The surface our binder covers is a patch of loops and strands, with a tryptophan contributed by a helix. It offers several arginines, an aspartate, a tyrosine and a histidine, and it belongs to an HTH LytTR-type domain-containing protein from Paenibacillus.

Here is the target: MEWNRTLAVTKDADGKSGLFSLSVDDILFFRIVSGRLIAHTSTDKYYLVGGEKINRFLSALNSSGCHFYRSDRGDIPDITKIRKFNKDWARAYFTDCPDAKSKFIYISRHRFNEFVELTMKHNAYIRELENQPQ

And here is our first working design, a 74-residue minibinder: NDEDEDLNDEELDKKIKKLIKKIKKLLEKRGRKFGKGKRKFSDKELDLIRYQVADNIPENKQDKAYKRVMKALQ

Computed backbone of the complex, before any changes:
Amino acid sequence: MEWNRTLAVTKDADGKSGLFSLSVDDILFFRIVSGRLIAHTSTDKYYLVGGEKINRFLSALNSSGCHFYRSDRGDIPDITKIRKFNKDWARAYFTDCPDAKSKFIYISRHRFNEFVELTMKHNAYIRELENQPQ
Amino acid sequence: NDEDEDLNDEELDKKIKKLIKKIKKLLEKRGRKFGKGKRKFSDKELDLIRYQVADNIPENKQDKAYKRVMKALQ
């Protein structure tokens, strides 16, 4: 029996908007706010339903073929969707031409290079960019 | 006074000044010394500074606050 690659979410923190199915293919990253996981798509954010421990949840996703890796204490990107790093601001973006409204995640500075290496293992776009001549 | 949830410039300034003092104390507890010379912050120190800004400043003000905090800590 295979997982249908969807997560149960709501549009509000209290769940009063009801349940929706969100495809993991649309999720750029999760962000932890007050102990809650918030799934971010390119345009919106959704609150995950349930109180599963975060590490167990991520293990289940990645064992099912996803690539969600914690980049910072509060940010968990799908590293296959990253399109640009900015070392000066310790950020990654999901578009190659980010502007002031573009969504981003933070990367711990002391693990930045390690995280870029991890990203290149799973992200051909970044691998190609990081291998360009100086 | 402002009843608005968004901080005005005066309220933000006060929050940032308090935050700078808090960050200095936290860095000193970890062995950082201030006052003499201009020393680079380590990656862990920079992460601590960013986390403190993220924890204490509204998201839409965080970039401005971070720049002010970094300037004050040098």

All the structures and binding outcomes are computer predictions, not measurements.

The binder's second helix lies against the target's loop residues D72, R73 and S108 to H110, and reaches Y106 on a strand. Its third helix meets the target's W89 and R91.

## Positions 46, 50 and 51

We begin in the second helix, with L to V at position 46, R to L at position 50 and Y to M at position 51. What these substitutions do to predicted binding is weaken it. Originally, L46 rests against the target's R109, R50 forms a salt bridge with its D72, and Y51 hydrogen-bonds to its D72 and S108. The variant has no reliable placement, and we cannot separate the three effects. We keep the starting design.

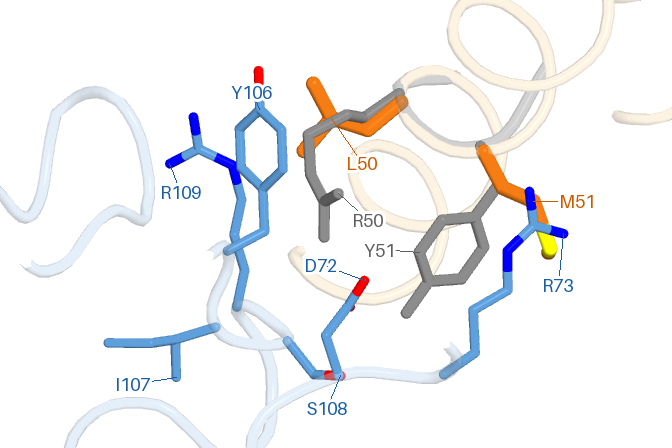
Y to M at position 51 and R to L at position 50, overlaid on the earlier pose, with old side chains gray, new ones orange and target residues, including D72, Y106 and S108, blue. Throughout, dashed lines are the polar contacts of just the one model drawn; the description keeps to bonds found in a majority of the models.

## Position 67

Next comes K to E at position 67, in the third helix. As far as predicted binding goes, this substitution is neutral. Both side chains lie against the target's W89, which suggests that the sign of the charge matters little here. K67 stays.

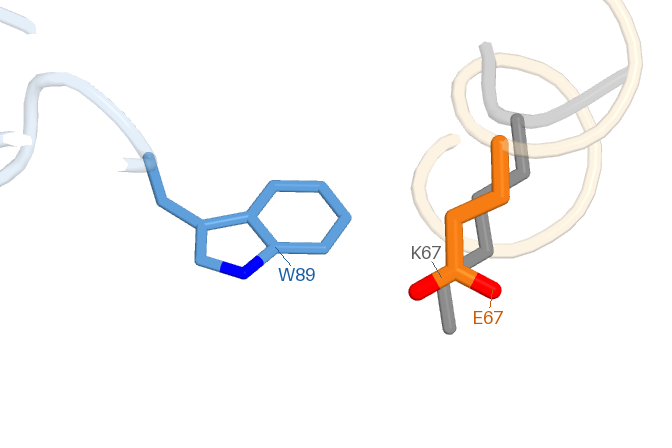
K to E at position 67, beside the target's W89.

## Position 51

When Y to L at position 51 is introduced, the modelled complex is weaker. Tyrosine hydrogen-bonds to the target's D72 and S108, whereas the leucine variant cannot be placed with confidence. A purely hydrocarbon side chain probably suits this polar spot poorly, and we leave it behind.

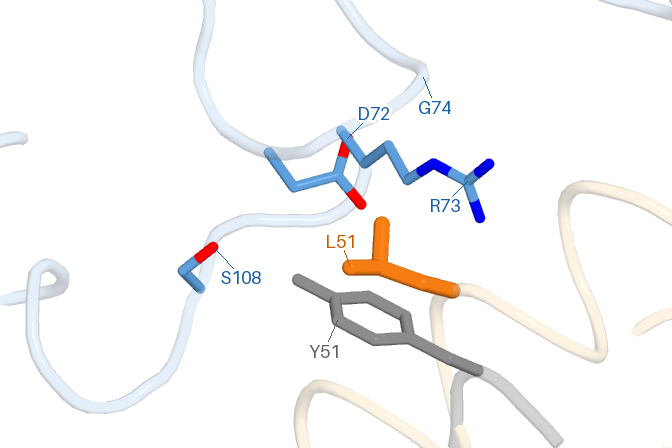
Y to L at position 51, with the target's D72, R73 and S108.

## Position 51 again

Now take Y to H at position 51. Its effect on predicted binding is to strengthen it. Histidine gives up the bond to the target's S108, but still hydrogen-bonds to D72 and touches R73, to which its backbone adds a hydrogen bond. Elsewhere, the binder's loop residue E59 gains a salt bridge with the target's R31. Perhaps the smaller polar ring lets the binder settle more comfortably. This becomes the working design.

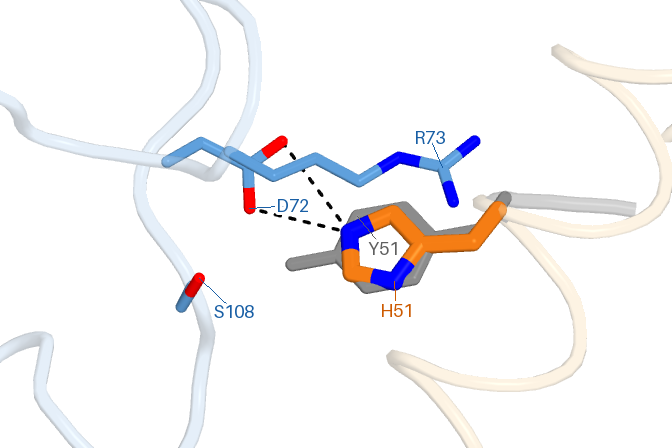
Y to H at position 51, with the target's D72, R73 and S108.

## Position 2

For computed binding, D to Q at position 2 is neutral. This position sits in a loop at the start of the binder, where neither residue makes lasting contact with the target. We keep D2.

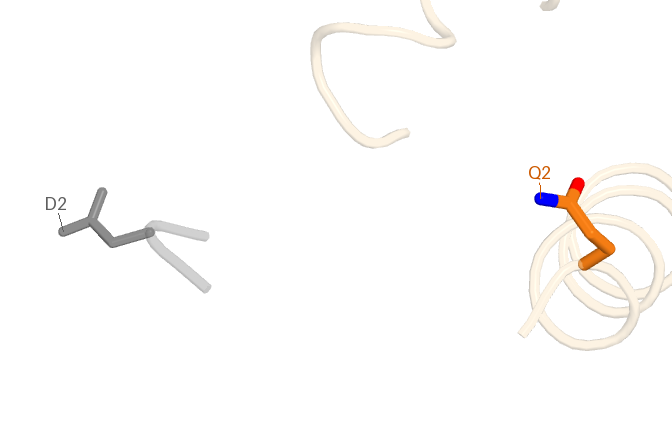
D to Q at position 2, with the old binder overlaid on the new pose and no target residue nearby.

## Back to position 51

With H to K at position 51, the predicted complex is far weaker. H51 hydrogen-bonds to the target's D72 and lies against R73; the lysine variant finds no convincing fit. You might expect lysine to pair with D72, but it may also be repelled by R73, and it lacks the compact ring. Histidine stays.

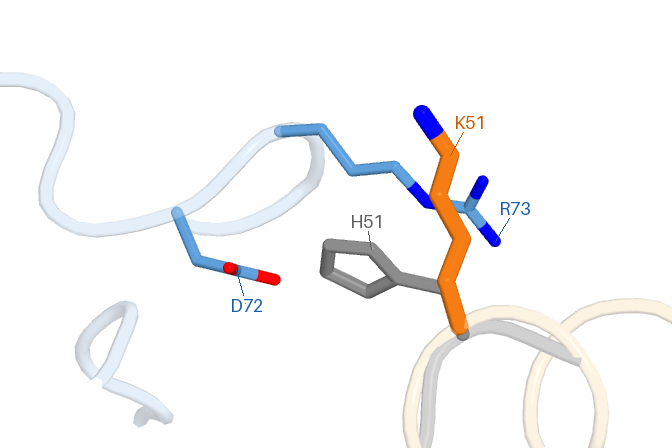
H to K at position 51, overlaid on the earlier pose beside the target's D72 and R73.

## Position 43

In the second helix, what D to L at position 43 does is weaken predicted binding. Both residues touch the target's R109 and H110, so the contacts alone don't explain the result. One possibility is that a negative charge helps near R109 even without a salt bridge. We retain the aspartate.

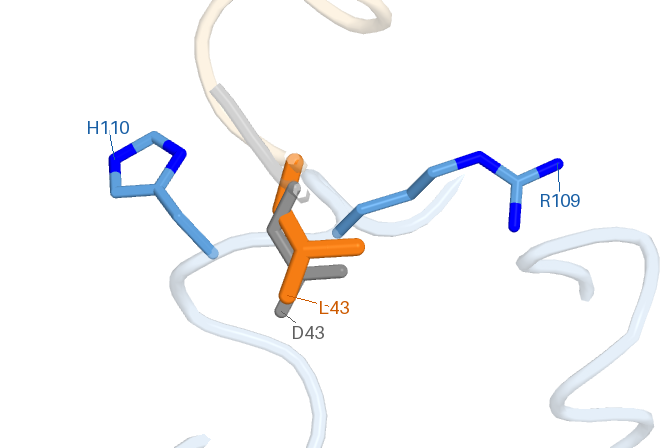
D to L at position 43, against the target's R109 and H110.

## Position 55

Farther along that helix, we have D to Y at position 55. As far as modelled binding goes, it is highly detrimental. D55 forms a salt bridge with the target's R73, and the variant has no dependable bound arrangement. The lost charge is a likely cause, though tyrosine's bulk may contribute. D55 remains.

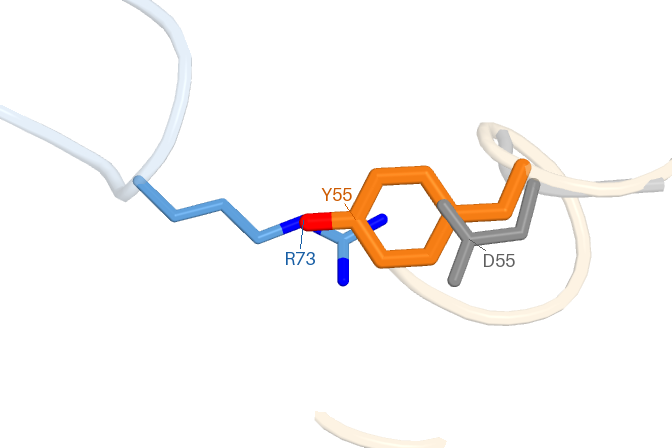
D to Y at position 55, overlaid on the earlier pose beside the target's R73.

## Position 59

When we introduce E to D at position 59, the complex is predicted to be far weaker. E59 reaches from a binder loop to pair with the target's R31; with aspartate, the binder's placement becomes uncertain. The charge is the same, but the side chain is one carbon shorter, so reach may be what matters. We keep glutamate.

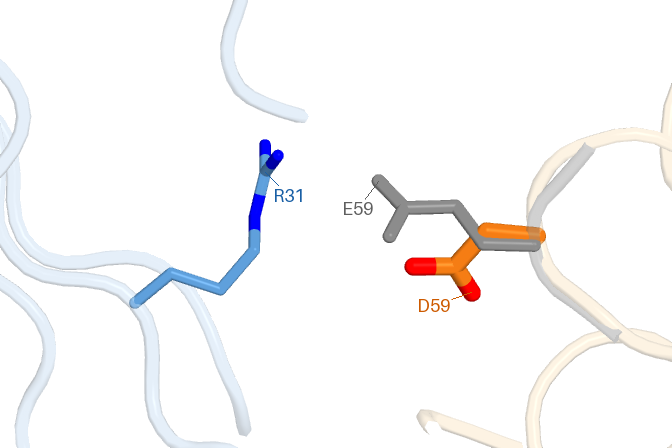
E to D at position 59, overlaid on the earlier pose beside the target's R31.

## Positions 52, 64 and 67

This variant combines Q to E at position 52, K to E at position 64 and K to L at position 67. Together, they strengthen predicted binding. Position 52 in the second helix and position 64 in the third make no persistent target contact before or after, while leucine takes over lysine's place against the target's W89.

Leucine may suit that aromatic surface, and a more negative binder may suit this arginine-rich patch, but we cannot credit any one substitution. All three enter the working design.

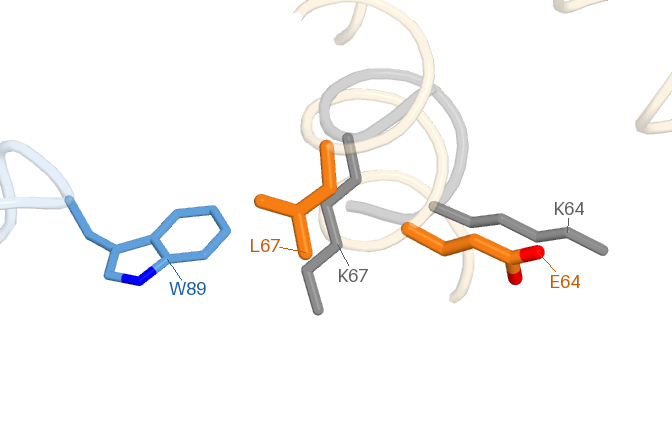
K to L at position 67 and K to E at position 64, with the target's W89.

## Positions 44, 47 and 50

Now consider K to R at position 44, D to E at position 47 and R to M at position 50, all in the second helix. For predicted binding, the combination is very damaging. In the working design, K44 touches the target's H110, D47 hydrogen-bonds to the loop carrying it, and R50 pairs with the target's D72. The variant cannot be positioned reliably, so we cannot say which contacts fail. None of these is carried forward.

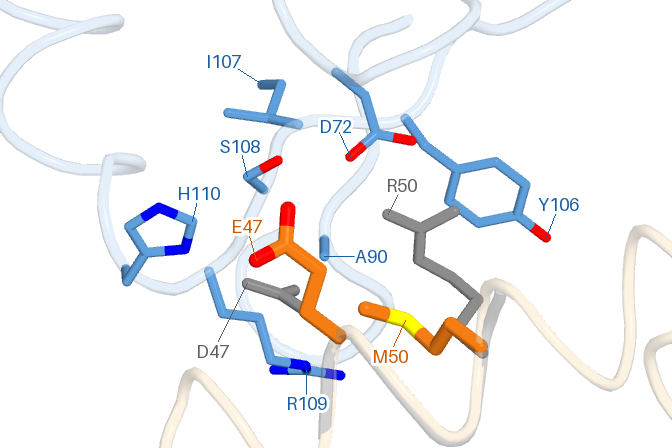
D to E at position 47 and R to M at position 50, overlaid on the earlier pose near the target's D72, Y106, R109 and H110.

## Position 54

When A to Q at position 54 is introduced, the modelled complex is tighter. Alanine, in the second helix, has no regular contact with the target, whereas glutamine reaches the target's Y106. The longer side chain apparently makes use of aromatic surface that a methyl group cannot reach. Q54 joins the working design.

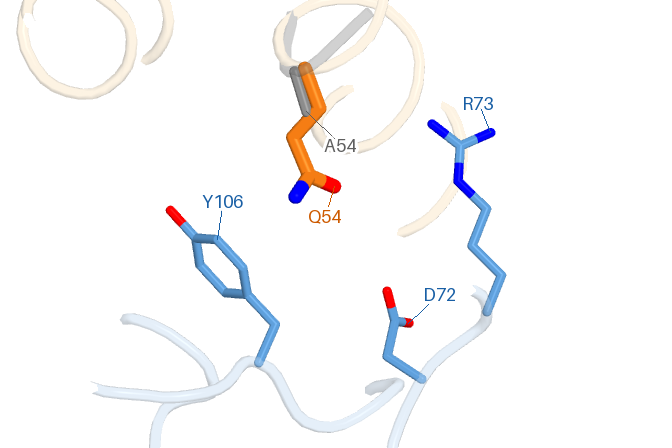
A to Q at position 54, with the target's D72, R73 and Y106.

## Position 50

What R to E at position 50 does to predicted binding is weaken it greatly. Arginine makes a salt bridge with the target's D72 and leans on Y106; the glutamate variant has no trustworthy placement. Reversing the charge probably turns attraction to D72 into repulsion, so even on an arginine-rich surface, the local partner matters. R50 stays.

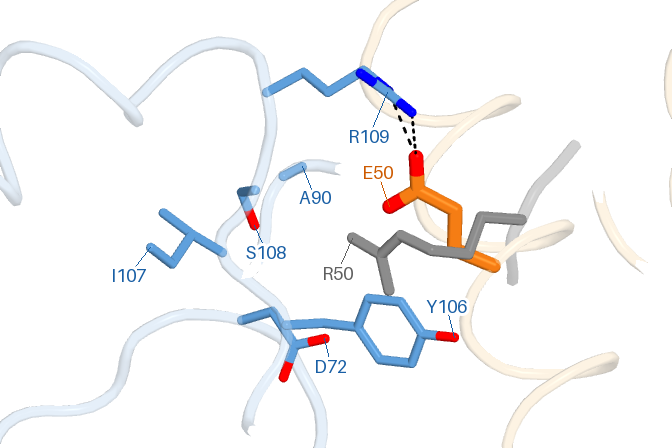
R to E at position 50, with target residues including D72 and Y106.

## Position 51 revisited

As far as computed binding goes, H to D at position 51 is detrimental. Aspartate keeps the backbone hydrogen bond and packing with the target's R73, and adds a salt bridge to it. The binder's R50 also gains hydrogen bonds to the target backbone at W89, A90 and I107.

But histidine's hydrogen bond to the target's D72 gives way to two negative charges close together, which plausibly outweighs those gains. We keep H51.

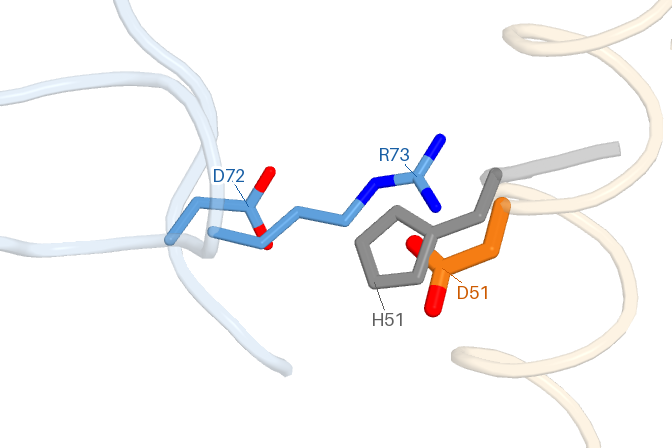
H to D at position 51, beside the target's D72 and R73.

## Position 43 again

With D to I at position 43, the predicted complex is far weaker. Isoleucine still touches the target's R109 and H110, but other contacts slip. The binder's K44 leaves H110, its D47 loses the hydrogen bond to the H110 backbone, and its H51 stops packing against the target's D72. Like leucine, isoleucine removes the charge, and its branching near the backbone may also disturb how the helix sits. D43 stays.

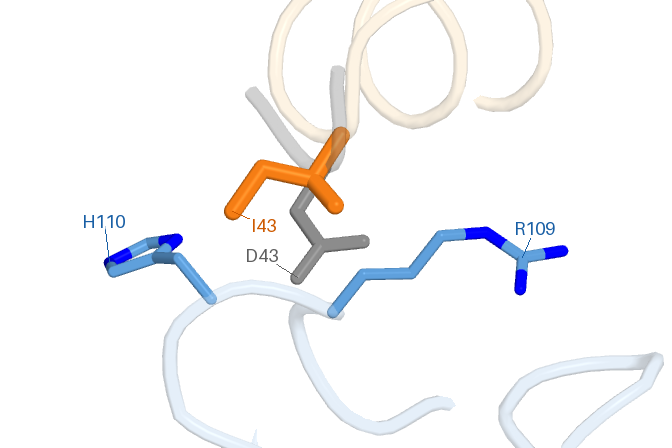
D to I at position 43, against the target's R109 and H110.

## Position 3

Then comes E to M at position 3, which leaves predicted binding about as it is. Neither residue, in the binder's opening loop, engages the target consistently. The working design is unchanged.

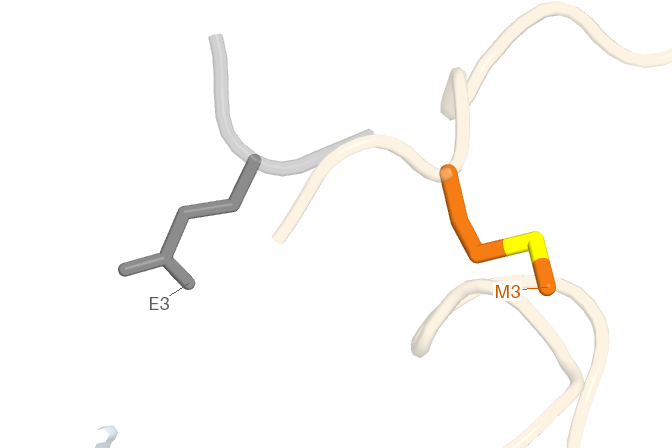
E to M at position 3, with the old binder overlaid on the new pose and no target residue nearby.

## Position 47

For modelled binding, D to E at position 47 on its own is strongly detrimental. Aspartate hydrogen-bonds to the target's H110 side chain and to the backbone of R109 and H110. Of these bonds, glutamate keeps only the one to R109, and it brings its charge close to the target's D72. The binder's D43 and K44 also lose touch with H110, and its H51 loses the hydrogen bond to D72. One extra carbon seems too much here, and we retain D47.

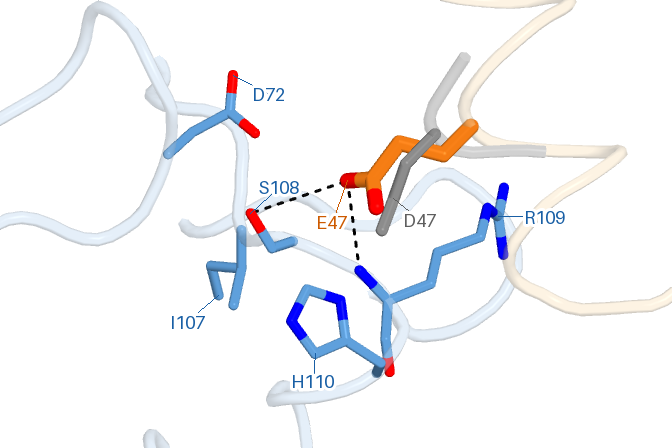
D to E at position 47, with the target's D72, S108, R109 and H110.

## Positions 3, 54 and 67

When we combine E to D at position 3, Q to M at position 54 and L to E at position 67, the predicted complex is weaker. Position 3 still has no lasting contact, position 54 still touches the target's Y106, and position 67 still meets its W89. The contacts don't explain the decline, and no substitution can be singled out. We set this variant aside.

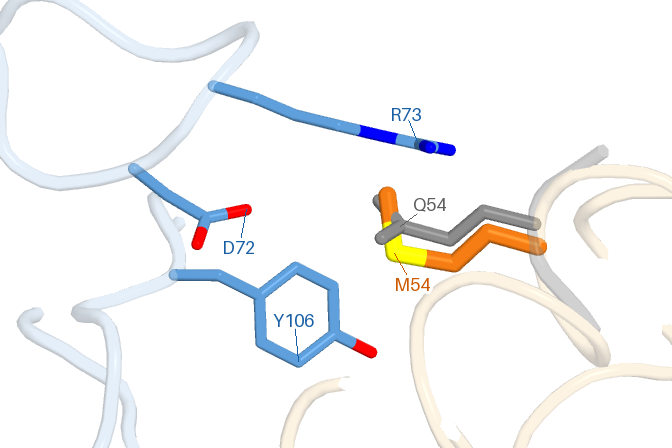
Q to M at position 54, with the target's D72, R73 and Y106.

## The design and its target

Our best design is predicted to bind far better than the start, with a confidently modelled interface. It carries Y to H at position 51, Q to E at position 52, A to Q at position 54, K to E at position 64 and K to L at position 67.

Here is its sequence: NDEDEDLNDEELDKKIKKLIKKIKKLLEKRGRKFGKGKRKFSDKELDLIRHEVQDNIPENKQDEAYLRVMKALQ

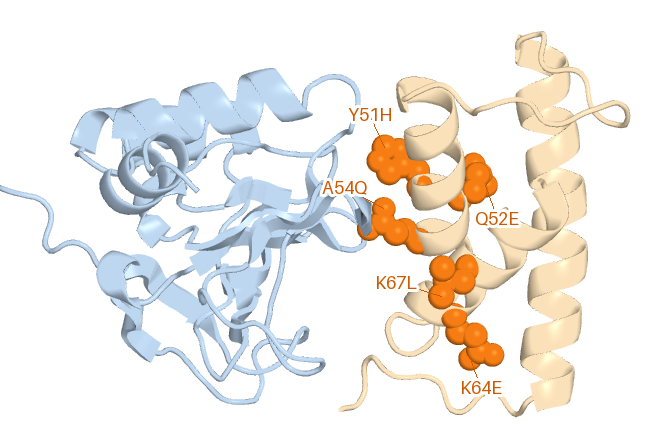
The whole final complex, with the target pale blue, the binder pale orange and side chains that differ from the start as orange spheres.

So what does this target want? The predictions favor a second helix whose polar side chains match their partners in both charge and length. That means aspartates at 43 and 47 for the target's R109 and H110 loop, arginine at 50 for its D72, histidine at 51 for its D72 and R73, glutamine at 54 for its Y106, and aspartate at 55 for its R73.

Beyond that helix, they favor glutamate at 59 to reach the target's R31. The binder's D63 pairs with the target's R91 and joins Y66 and L67 against the target's W89, although 63 and 66 are never varied, and leucine at 67 is favored only as part of a group.

The predictions are largely indifferent to the single substitutions at 2 and 3. They argue against hydrophobic replacements at 43, tyrosine at 55, charge reversal at 50, and leucine, lysine or aspartate at 51. And they warn us against treating aspartate and glutamate as interchangeable: position 47 favors the shorter acid, and position 59 the longer.